# Recognizing caffeine dehydrogenase subunit gamma with a nanobody

A protein surface that mixes charged side chains, nonpolar groups and exposed backbone poses a problem of compensation: each polar group that a binder strips of water needs a new partner, and each nonpolar patch needs a cover of matching shape. The site considered here, on the gamma subunit of caffeine dehydrogenase from Pseudomonadota, spreads such a mixture over helices, strands and loops.

Target sequence: MTEISIKINGEEIATDVESRLSLADFIRDHRRLTGTHLGCEHGVCGACTVLMDGEPVRSCITLAGVSNGSEITTIEGFDDDEPMSQLRQAFHENHALQCGYCTPGMLVAARDIVTRLPDAEEDRVRLELAGNLCRCTGYVGIVKAILSVLEKRRT

Starting nanobody (VHH): QVQLQESGGGLVQAGSSLRLACAATGSDVSGYVLGWYRQAPGKQRGMVAIIASNGMPDYADSVKGRFTISRDNAKNTVYLQMNSLKPEDTATYYCHALDTRKRFSRRPRPEYWGQGTQVTVSS

The predicted pose of the binder on its target:
């Protein structure tokens, strides 16, 4: 058992966790935030993507016990977030919400693109997204949505 | 640290085929997005093809149908099969790798380039 103190979606949490507990399992099972999805559990598909200290990480390969002192934001924590509000609308308008399974991780990855890479063009957006595997949409709608938000944020 | 080494370039006539290979050393790249980029004299480096960790490819419009990207994770290698080569395919071809597996906030984002291999297609 390891004692941790972390902030999740603005809430301070102090508790003991097993040394092998993943951050994704802590988020889903202990905190009941099921908007974070599990896919491959090897860090390659991106379904488990959350923010840690403002940067995207693969929570399924991150240990809860080594996340002490960090600030975690899951998809449930973006209610008043302007980039995410723009992205949710753009995903809807571009039909990027087919099955919804990959959507939470994809939205977090998309938010990172539009905030970190404001001048990104289509080839860079495609490259950044290729690390988030999605079988539902084939990326066309997701790429269009991200490019539309990038354009809005430049003007 | 990942080091990328391209091979297979050369001088060929239009209509010919070439196969480029890029061997990665230093770390396992099976979870990386791998790709090929090219740069002709006086032009910016542009994407030719990328391949996700699950083997899903994406191509530039100018090469679609003629080029095929593939990966062999057991050999830590990415390939570009180039068919029906045209003079406008003449460029230096660069191997690229992007590590998408993050478990902590780390900077910079791990991104690696090869030294490049020359492909020249004559009329």
């Amino acid at each position: 058992m390891t004692e941790i103190s972390i902030k999740i979606n603005g809430e301070e949490i102090a508790t003991d966790v097993e040394s092998r507990l993943s951050l994704a399992d802590f988020i889903r099972d202990h905190r009941r935030l099921t908007g974070t999805h599990l896919g491959c559990e090897h860090g390659v598909c991106g379904a488990c993507t959350v923010l840690m200290d403002g940067e995207p990480v693969r929570s399924c390969i991150t240990l809860a016990g080594v996340s002490n002192g960090s600030e975690i934001t899951t998809i449930e924590g973006f209610d008043d977030d302007e980039p995410m509000s723009q992205l949710r609308q753009a995903f809807h308008e571009n039909h990027a919400l087919q099955c919804g399974y990959c959507t939470p991780g994809m939205l977090v990855a998309a938010r990172d693109i539009v905030t970190r890479l404001p001048d990104a063009e289509e080839d860079r957006v495609r490259l950044e997204l290729a690390g988030n595997l999605c079988r539902c949409t084939g990326y066309v709608g997701i790429v269009k949505a991200i490019l539309s938000v990038l354009e809005k944020r430049r003007t | 640290q990942v080091q990328l080494q391209e091979s297979g370039g050369g001088l060929v006539q239009a209509g010919s085929s070439l196969r480029l290979a890029c061997a990665a050393t230093g770390s396992d790249v099976s979870g990386y997005v791998l790709g090929w980029y090219r740069q002709a004299p006086g032009k910016q480096r542009g994407m030719v093809a990328i391949i996700a960790s699950n083997g899903m490819p994406d191509y530039a419009d100018s090469v679609k149908g003629r080029f095929t990207i593939s990966r062999d994770n057991a050999k830590n290698t990415v390939y570009l099969q180039m068919n029906s080569l045209k003079p406008e395919d003449t460029a230096t071809y660069y191997c690229h790798a992007l590590d998408t597996r993050k478990r902590f906030s780390r900077r910079p984002r791990p991104e690696y380039w090869g030294q490049g291999t020359q492909v020249t297609v004559s009329s």

All structures and effects on binding described here are computed estimates, untested by experiment. Each mutant is made from the best design so far, called the baseline, and is compared with it. Residues are numbered sequentially along each chain, not by an antibody scheme.

## V33L

Val33, in the binder's CDR1, rests against the target's helical Ala130. Following V33L, the target is predicted to be bound far worse than by the baseline. The mutant cannot be placed reliably on the target, so its contacts are unknown. Leucine reaches farther than valine and may not fit here.

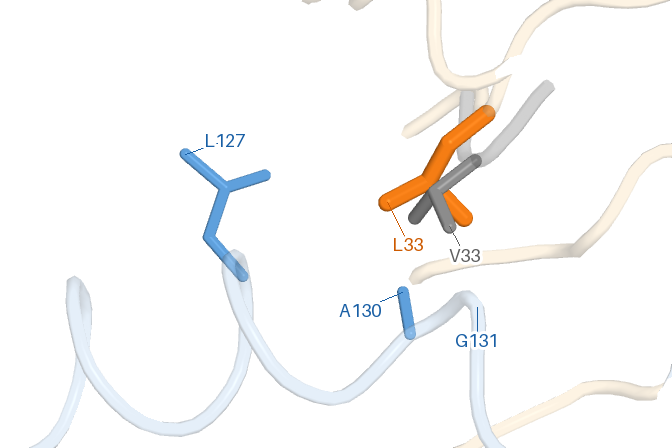
V33L near target Leu127, Ala130 and Gly131, with the old side chain in gray, the new one in orange and target residues in blue. Dashes in these pictures mark polar contacts in a single prediction; only those that persist from model to model count as bonds in the text.

## T100R

Consider T100R, in CDR3, where the binder's Thr100 touches target Gly131 and hydrogen-bonds through its backbone to target Arg58. Relative to the baseline, predicted affinity is lowered.

The new arginine bonds to the target backbone at Leu127, Glu128 and Ala130, but lies near the positive Arg58. The binder shifts, and its Lys102 loses a salt bridge to target Glu55. Repulsion and displacement probably outweigh the added hydrogen bonds.

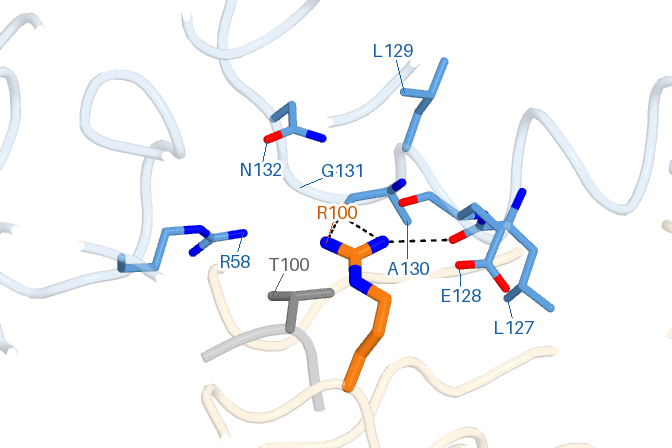
T100R with target Arg58 and the stretch from Leu127 to Asn132.

## K102E

Besides its salt bridge to target Glu55, the binder's Lys102 makes a backbone-to-backbone hydrogen bond with target Arg58. K102E, applied to this CDR3 position, yields a looser binder in the model. The glutamate holds no steady contact, and a new salt bridge from binder Arg106 to target Asp53 does not make up the loss. An acid facing Glu55 is probably repelled.

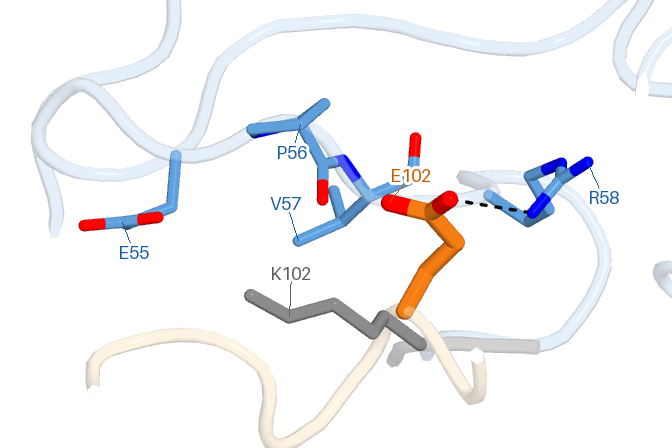
K102E beside target Glu55, Pro56, Val57 and Arg58.

## R103M

Arg103, in the binder's CDR3, lies against target Ile61 and hydrogen-bonds to that residue's backbone, while its own backbone bonds to target Thr62. The predicted binding outlook for R103M is negative. Methionine still touches Ile61, but the hydrogen bonds disappear, as does the backbone bond between binder Lys102 and target Arg58. Nonpolar contact alone seems insufficient at this target loop.

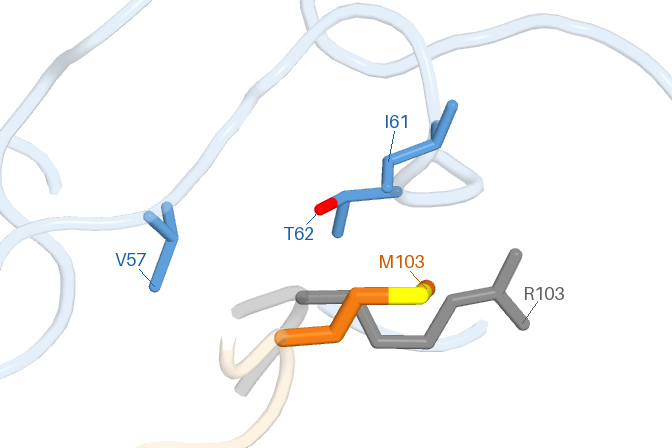
R103M with target Val57, Ile61 and Thr62.

## V33I

Isoleucine adds a carbon to the binder's Val33, which contacts target Ala130. With V33I, the binder is expected to bind less tightly.

Ile33 reaches target Leu127 as well as Ala130, but the binder moves. Its His96 leaves Leu127, and its Thr100 loses hold of target Arg58 and Gly131. The extra bulk appears to gain local contact at the expense of CDR3.

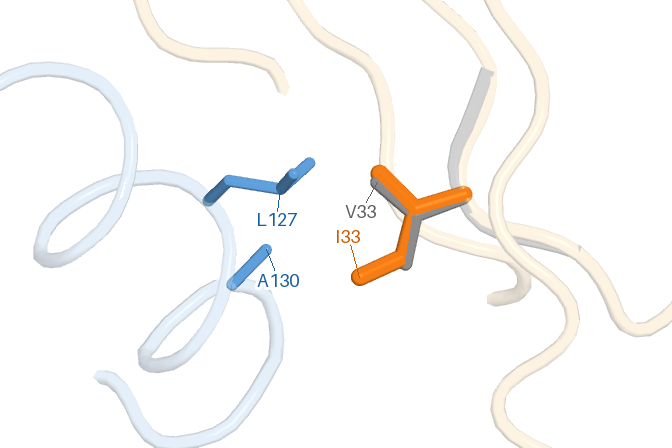
V33I near target Leu127 and Ala130, with the old binder laid onto the new pose.

## R103W

This substitution puts a large aromatic ring in place of the binder's Arg103, the hydrogen-bonding partner of target Ile61 and Thr62. Following R103W, the target is predicted to be bound worse than by the baseline. Tryptophan, like methionine, touches Ile61 without keeping the hydrogen bonds, which suggests that more surface cannot replace the polar character of arginine.

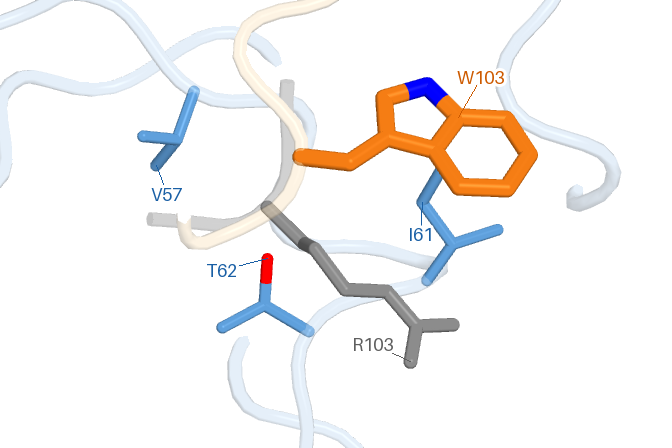
R103W beside target Val57, Ile61 and Thr62.

## I50V

Consider I50V, which shortens a binder CDR2 side chain seated against the target's helical Leu127. Predicted affinity falls far below that of the baseline. No dependable arrangement of the complex emerges, so contacts cannot explain the loss. One possibility is that valine leaves a gap in the nonpolar cover over Leu127.

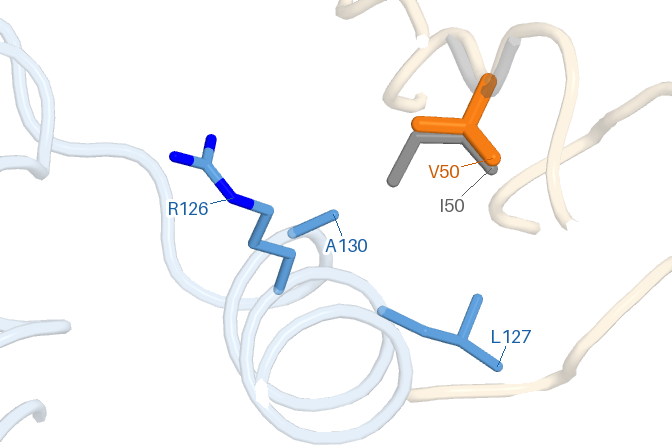
I50V near target Arg126, Leu127 and Ala130, with the mutant laid onto the earlier design's pose.

## E111T

The binder's Glu111, late in CDR3, forms a salt bridge with the target's helical Arg124. E111T yields a much looser binder in the prediction, and its position on the target is uncertain. Threonine is short and neutral, so the loss of a negative charge near this arginine is a plausible cause.

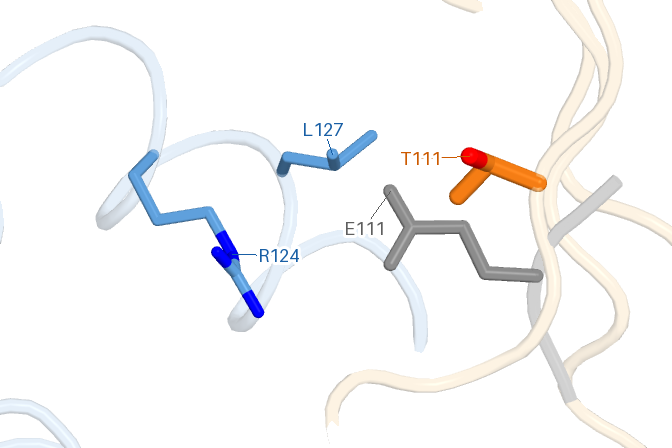
E111T with target Arg124 and Leu127.

## F104W

Phe104, in the binder's CDR3, only grazes target Met52, Val57 and Val66. For F104W, the computed binding outlook is negative. Tryptophan stays in marginal contact with Met52 and Val57, while binder Lys102 loses its salt bridge to target Glu55. The larger ring may disturb the loop without burying useful surface.

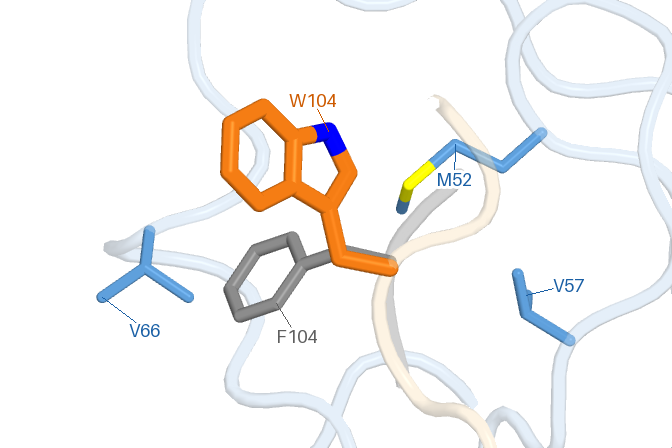
F104W near target Met52, Val57 and Val66.

## S105P

The binder's Ser105, also in CDR3, lies against Glu55 on a target strand. With S105P, the binder is expected to bind more tightly, and this mutant becomes the baseline.

Proline contacts target Met52 and Asp53 as well as Glu55. Its ring supplies nonpolar surface and restricts the backbone, which may hold the loop in a shape suited to binding. Binder Met47 also gains a backbone hydrogen bond to target Asp123, but that bond appears in several poorer mutants too.

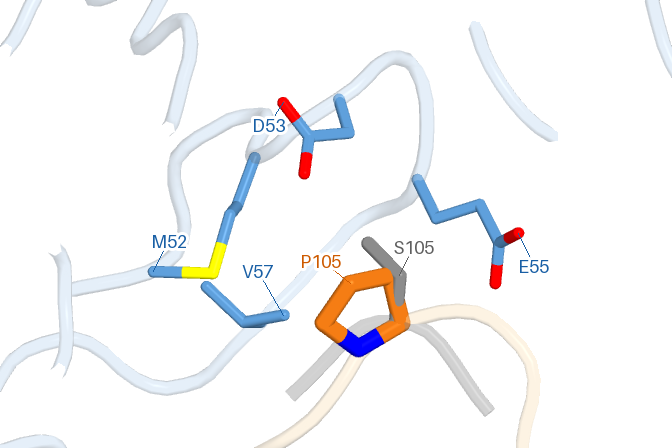
S105P with target Met52, Asp53, Glu55 and Val57.

## T100V

Valine keeps the branched shape of the binder's Thr100, the partner of target Arg58 and Gly131, but trades its hydroxyl for a methyl group. Following T100V, the target is predicted to be bound better. The baseline now carries both S105P and T100V.

Val100 retains the backbone hydrogen bond and the Gly131 contact, and now also nestles against Arg58. Nearby, binder Arg101 gains contact with target Ile61, and binder Phe104 with target Val66. A compact nonpolar residue probably lets the loop settle more closely.

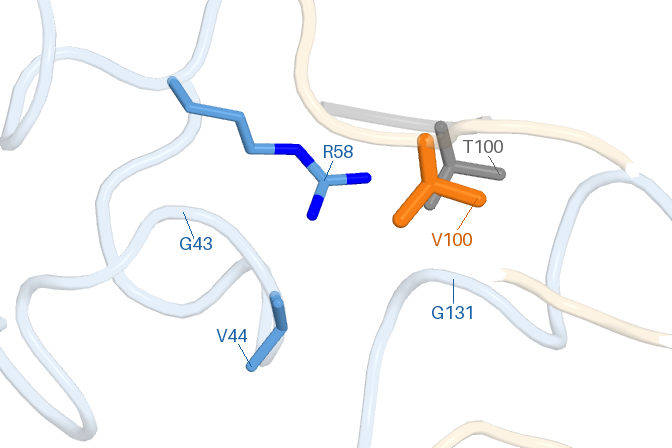
T100V among target Gly43, Val44, Arg58 and Gly131.

## S53R

Consider S53R, at a binder CDR2 serine that only brushes target Val44 and Leu133. Relative to the baseline, modelled affinity is sharply lowered.

The arginine touches Val44 and bonds to the backbone of target Gly43, but approaches the target's positive Arg58. The binder shifts, and its Arg101 loses contact with Gly43 and Val44. The new side chain seems to compete for a place that CDR3 already fills, while adding repulsion.

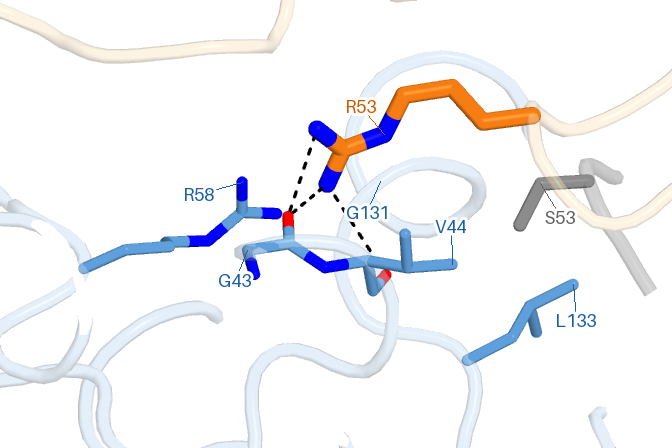
S53R with target Gly43, Val44, Arg58, Gly131 and Leu133.

## L98D

Leu98, in the binder's CDR3, makes nonpolar contact with target Leu127. L98D, applied to the baseline, is predicted to yield a far looser binder. Aspartate finds no lasting partner on the target. A short, charged group is costly to remove from water, and a leucine surface probably offers it nothing in return.

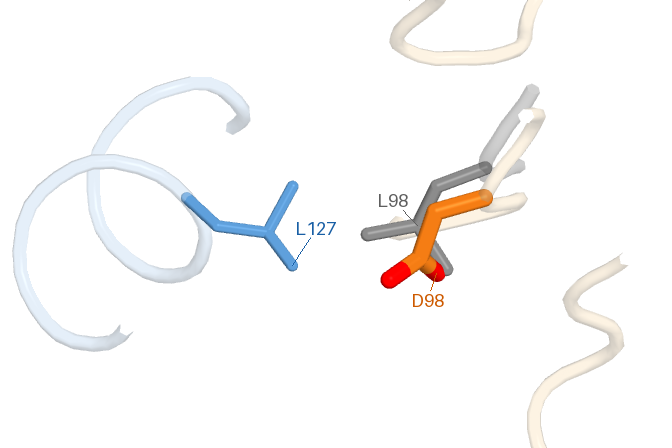
L98D beside target Leu127.

## R106Q

The binder's Arg106, in CDR3, hydrogen-bonds to target Glu55 through its backbone. The predicted binding outlook for R106Q is about neutral, and the baseline keeps arginine. Glutamine makes the same bond, which may explain the tolerance. Binder Val100 loses its backbone bond to target Arg58, with no evident net cost.

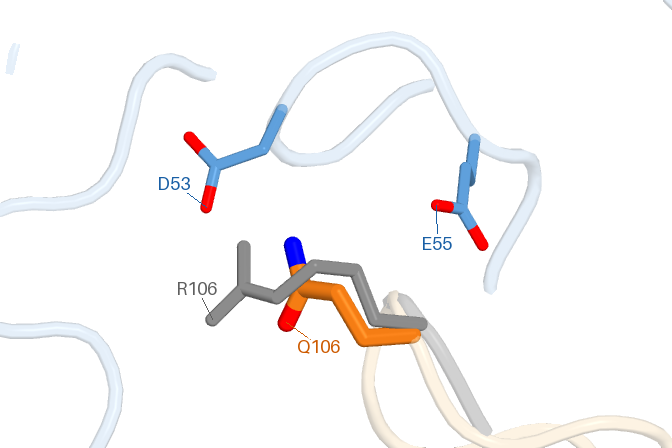
R106Q near target Asp53 and Glu55.

## L98F

Here an aromatic ring replaces the binder's Leu98 against target Leu127. With L98F, the binder is expected to bind less tightly.

Phenylalanine keeps that contact while others rearrange: binder Val33 reaches Leu127 and binder Glu111 pairs with target Arg124, but binder Arg101 leaves target Ile61. These mixed changes do not clearly explain the loss. Taken with L98D, it suggests that both shape and nonpolar character matter.

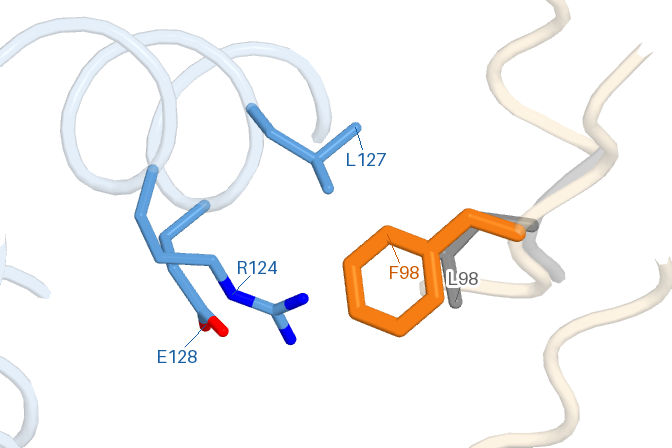
L98F with target Arg124, Leu127 and Glu128.

## P105S

The binder's Pro105, which contacts target Met52, Asp53 and Glu55, returns to serine while Val100 stays. Following P105S, the target is predicted to be bound far worse than by the baseline.

Serine only skims Asp53 and Glu55. Backbone hydrogen bonds from binder Arg103 to target Thr62 and from binder Arg106 to Glu55 are lost. These effects on either side support the idea that proline organizes the loop.

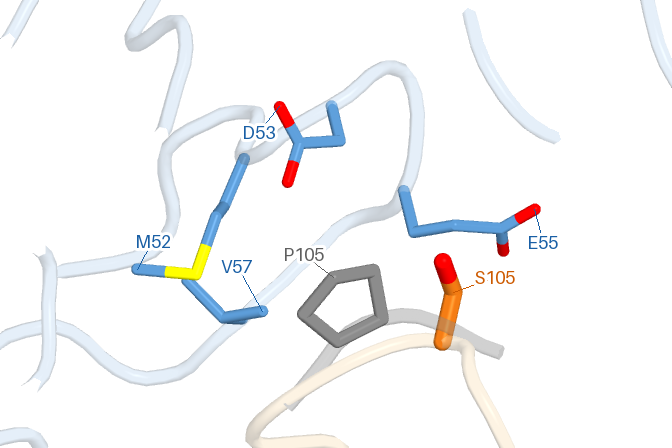
P105S beside target Met52, Asp53, Glu55 and Val57.

## R103K

Consider R103K, which keeps the positive charge of the binder residue engaging target Ile61 and Thr62. Predicted affinity is neither clearly raised nor lowered, and arginine stays in the baseline.

Lysine preserves the Ile61 contact and the backbone bond to Thr62, but not the hydrogen bond to the Ile61 backbone, which therefore seems dispensable. Comparison with methionine and tryptophan suggests that a long, positive side chain helps keep the loop in position.

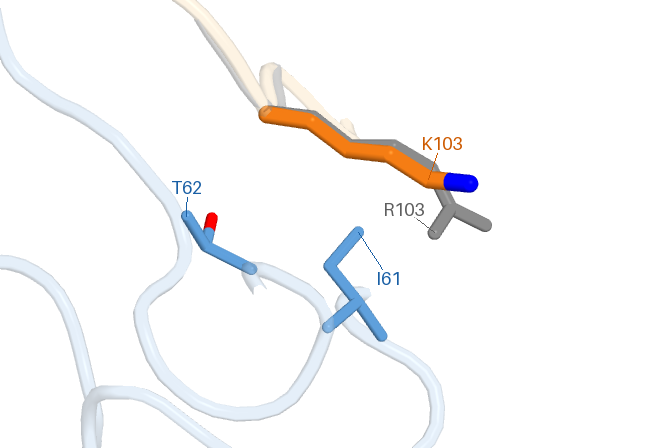
R103K with target Ile61 and Thr62.

## V33F

Phenylalanine replaces the binder's Val33 opposite target Ala130. V33F, applied to the baseline, is predicted to yield a far looser binder. Modelling gives no trustworthy placement from which to read contacts. Since leucine and isoleucine also do worse than valine, lack of room is the simplest inference.

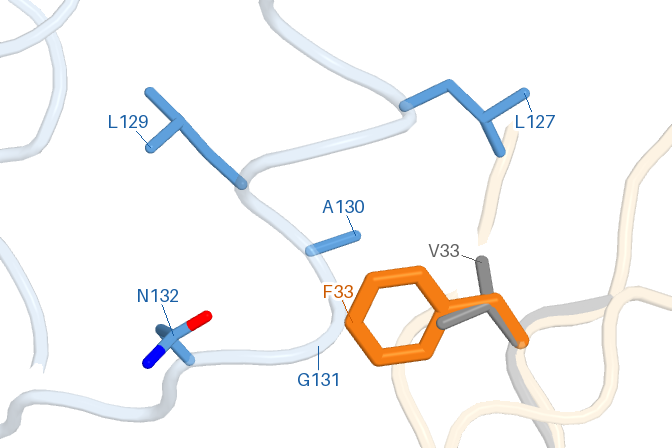
V33F near target Leu127, Ala130 and Gly131, with the mutant laid onto the earlier design's pose.

## The design with T100V and S105P

The best design overall carries T100V and S105P. It is predicted to bind far better than the starting nanobody, and its interface is modelled with confidence.

Final sequence: QVQLQESGGGLVQAGSSLRLACAATGSDVSGYVLGWYRQAPGKQRGMVAIIASNGMPDYADSVKGRFTISRDNAKNTVYLQMNSLKPEDTATYYCHALDVRKRFPRRPRPEYWGQGTQVTVSS

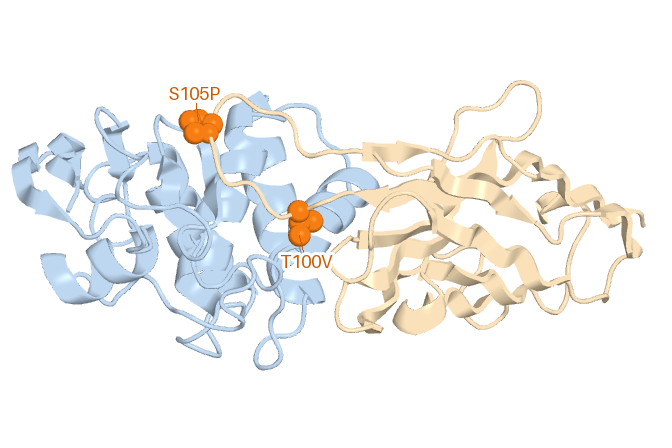
The whole final complex, with the target in pale blue, the binder in pale orange and the side chains changed by T100V and S105P as orange spheres.

## What the predictions favor at this site

On the target helix bearing Leu127 and Ala130, the predictions favor closely sized aliphatic side chains: the binder's Val33, Ile50 and Leu98. Alongside them, binder Asp58 pairs with target Arg126. The binder's Glu111 is also worth keeping, although its salt bridge to target Arg124 comes and goes and is absent from the final model.

Against the target's strands and loops, the favored CDR3 has a compact nonpolar valine at 100, a lysine at 102 facing target Glu55, and arginine or lysine at 103. Phenylalanine is preferred to tryptophan at 104, and proline to serine at 105. Binder position 106 makes its contact through the backbone and accepts glutamine.

In the binder, the predictions argue against enlarging residue 33, shortening residue 50, making residue 98 acidic or aromatic, reversing the charge at 102 or removing it at 103. They also disfavor arginine at 53 or 100, where it comes close to target Arg58 and the binder shifts. What they favor is a small side chain change that adds close contact while leaving the existing backbone hydrogen bonds in place.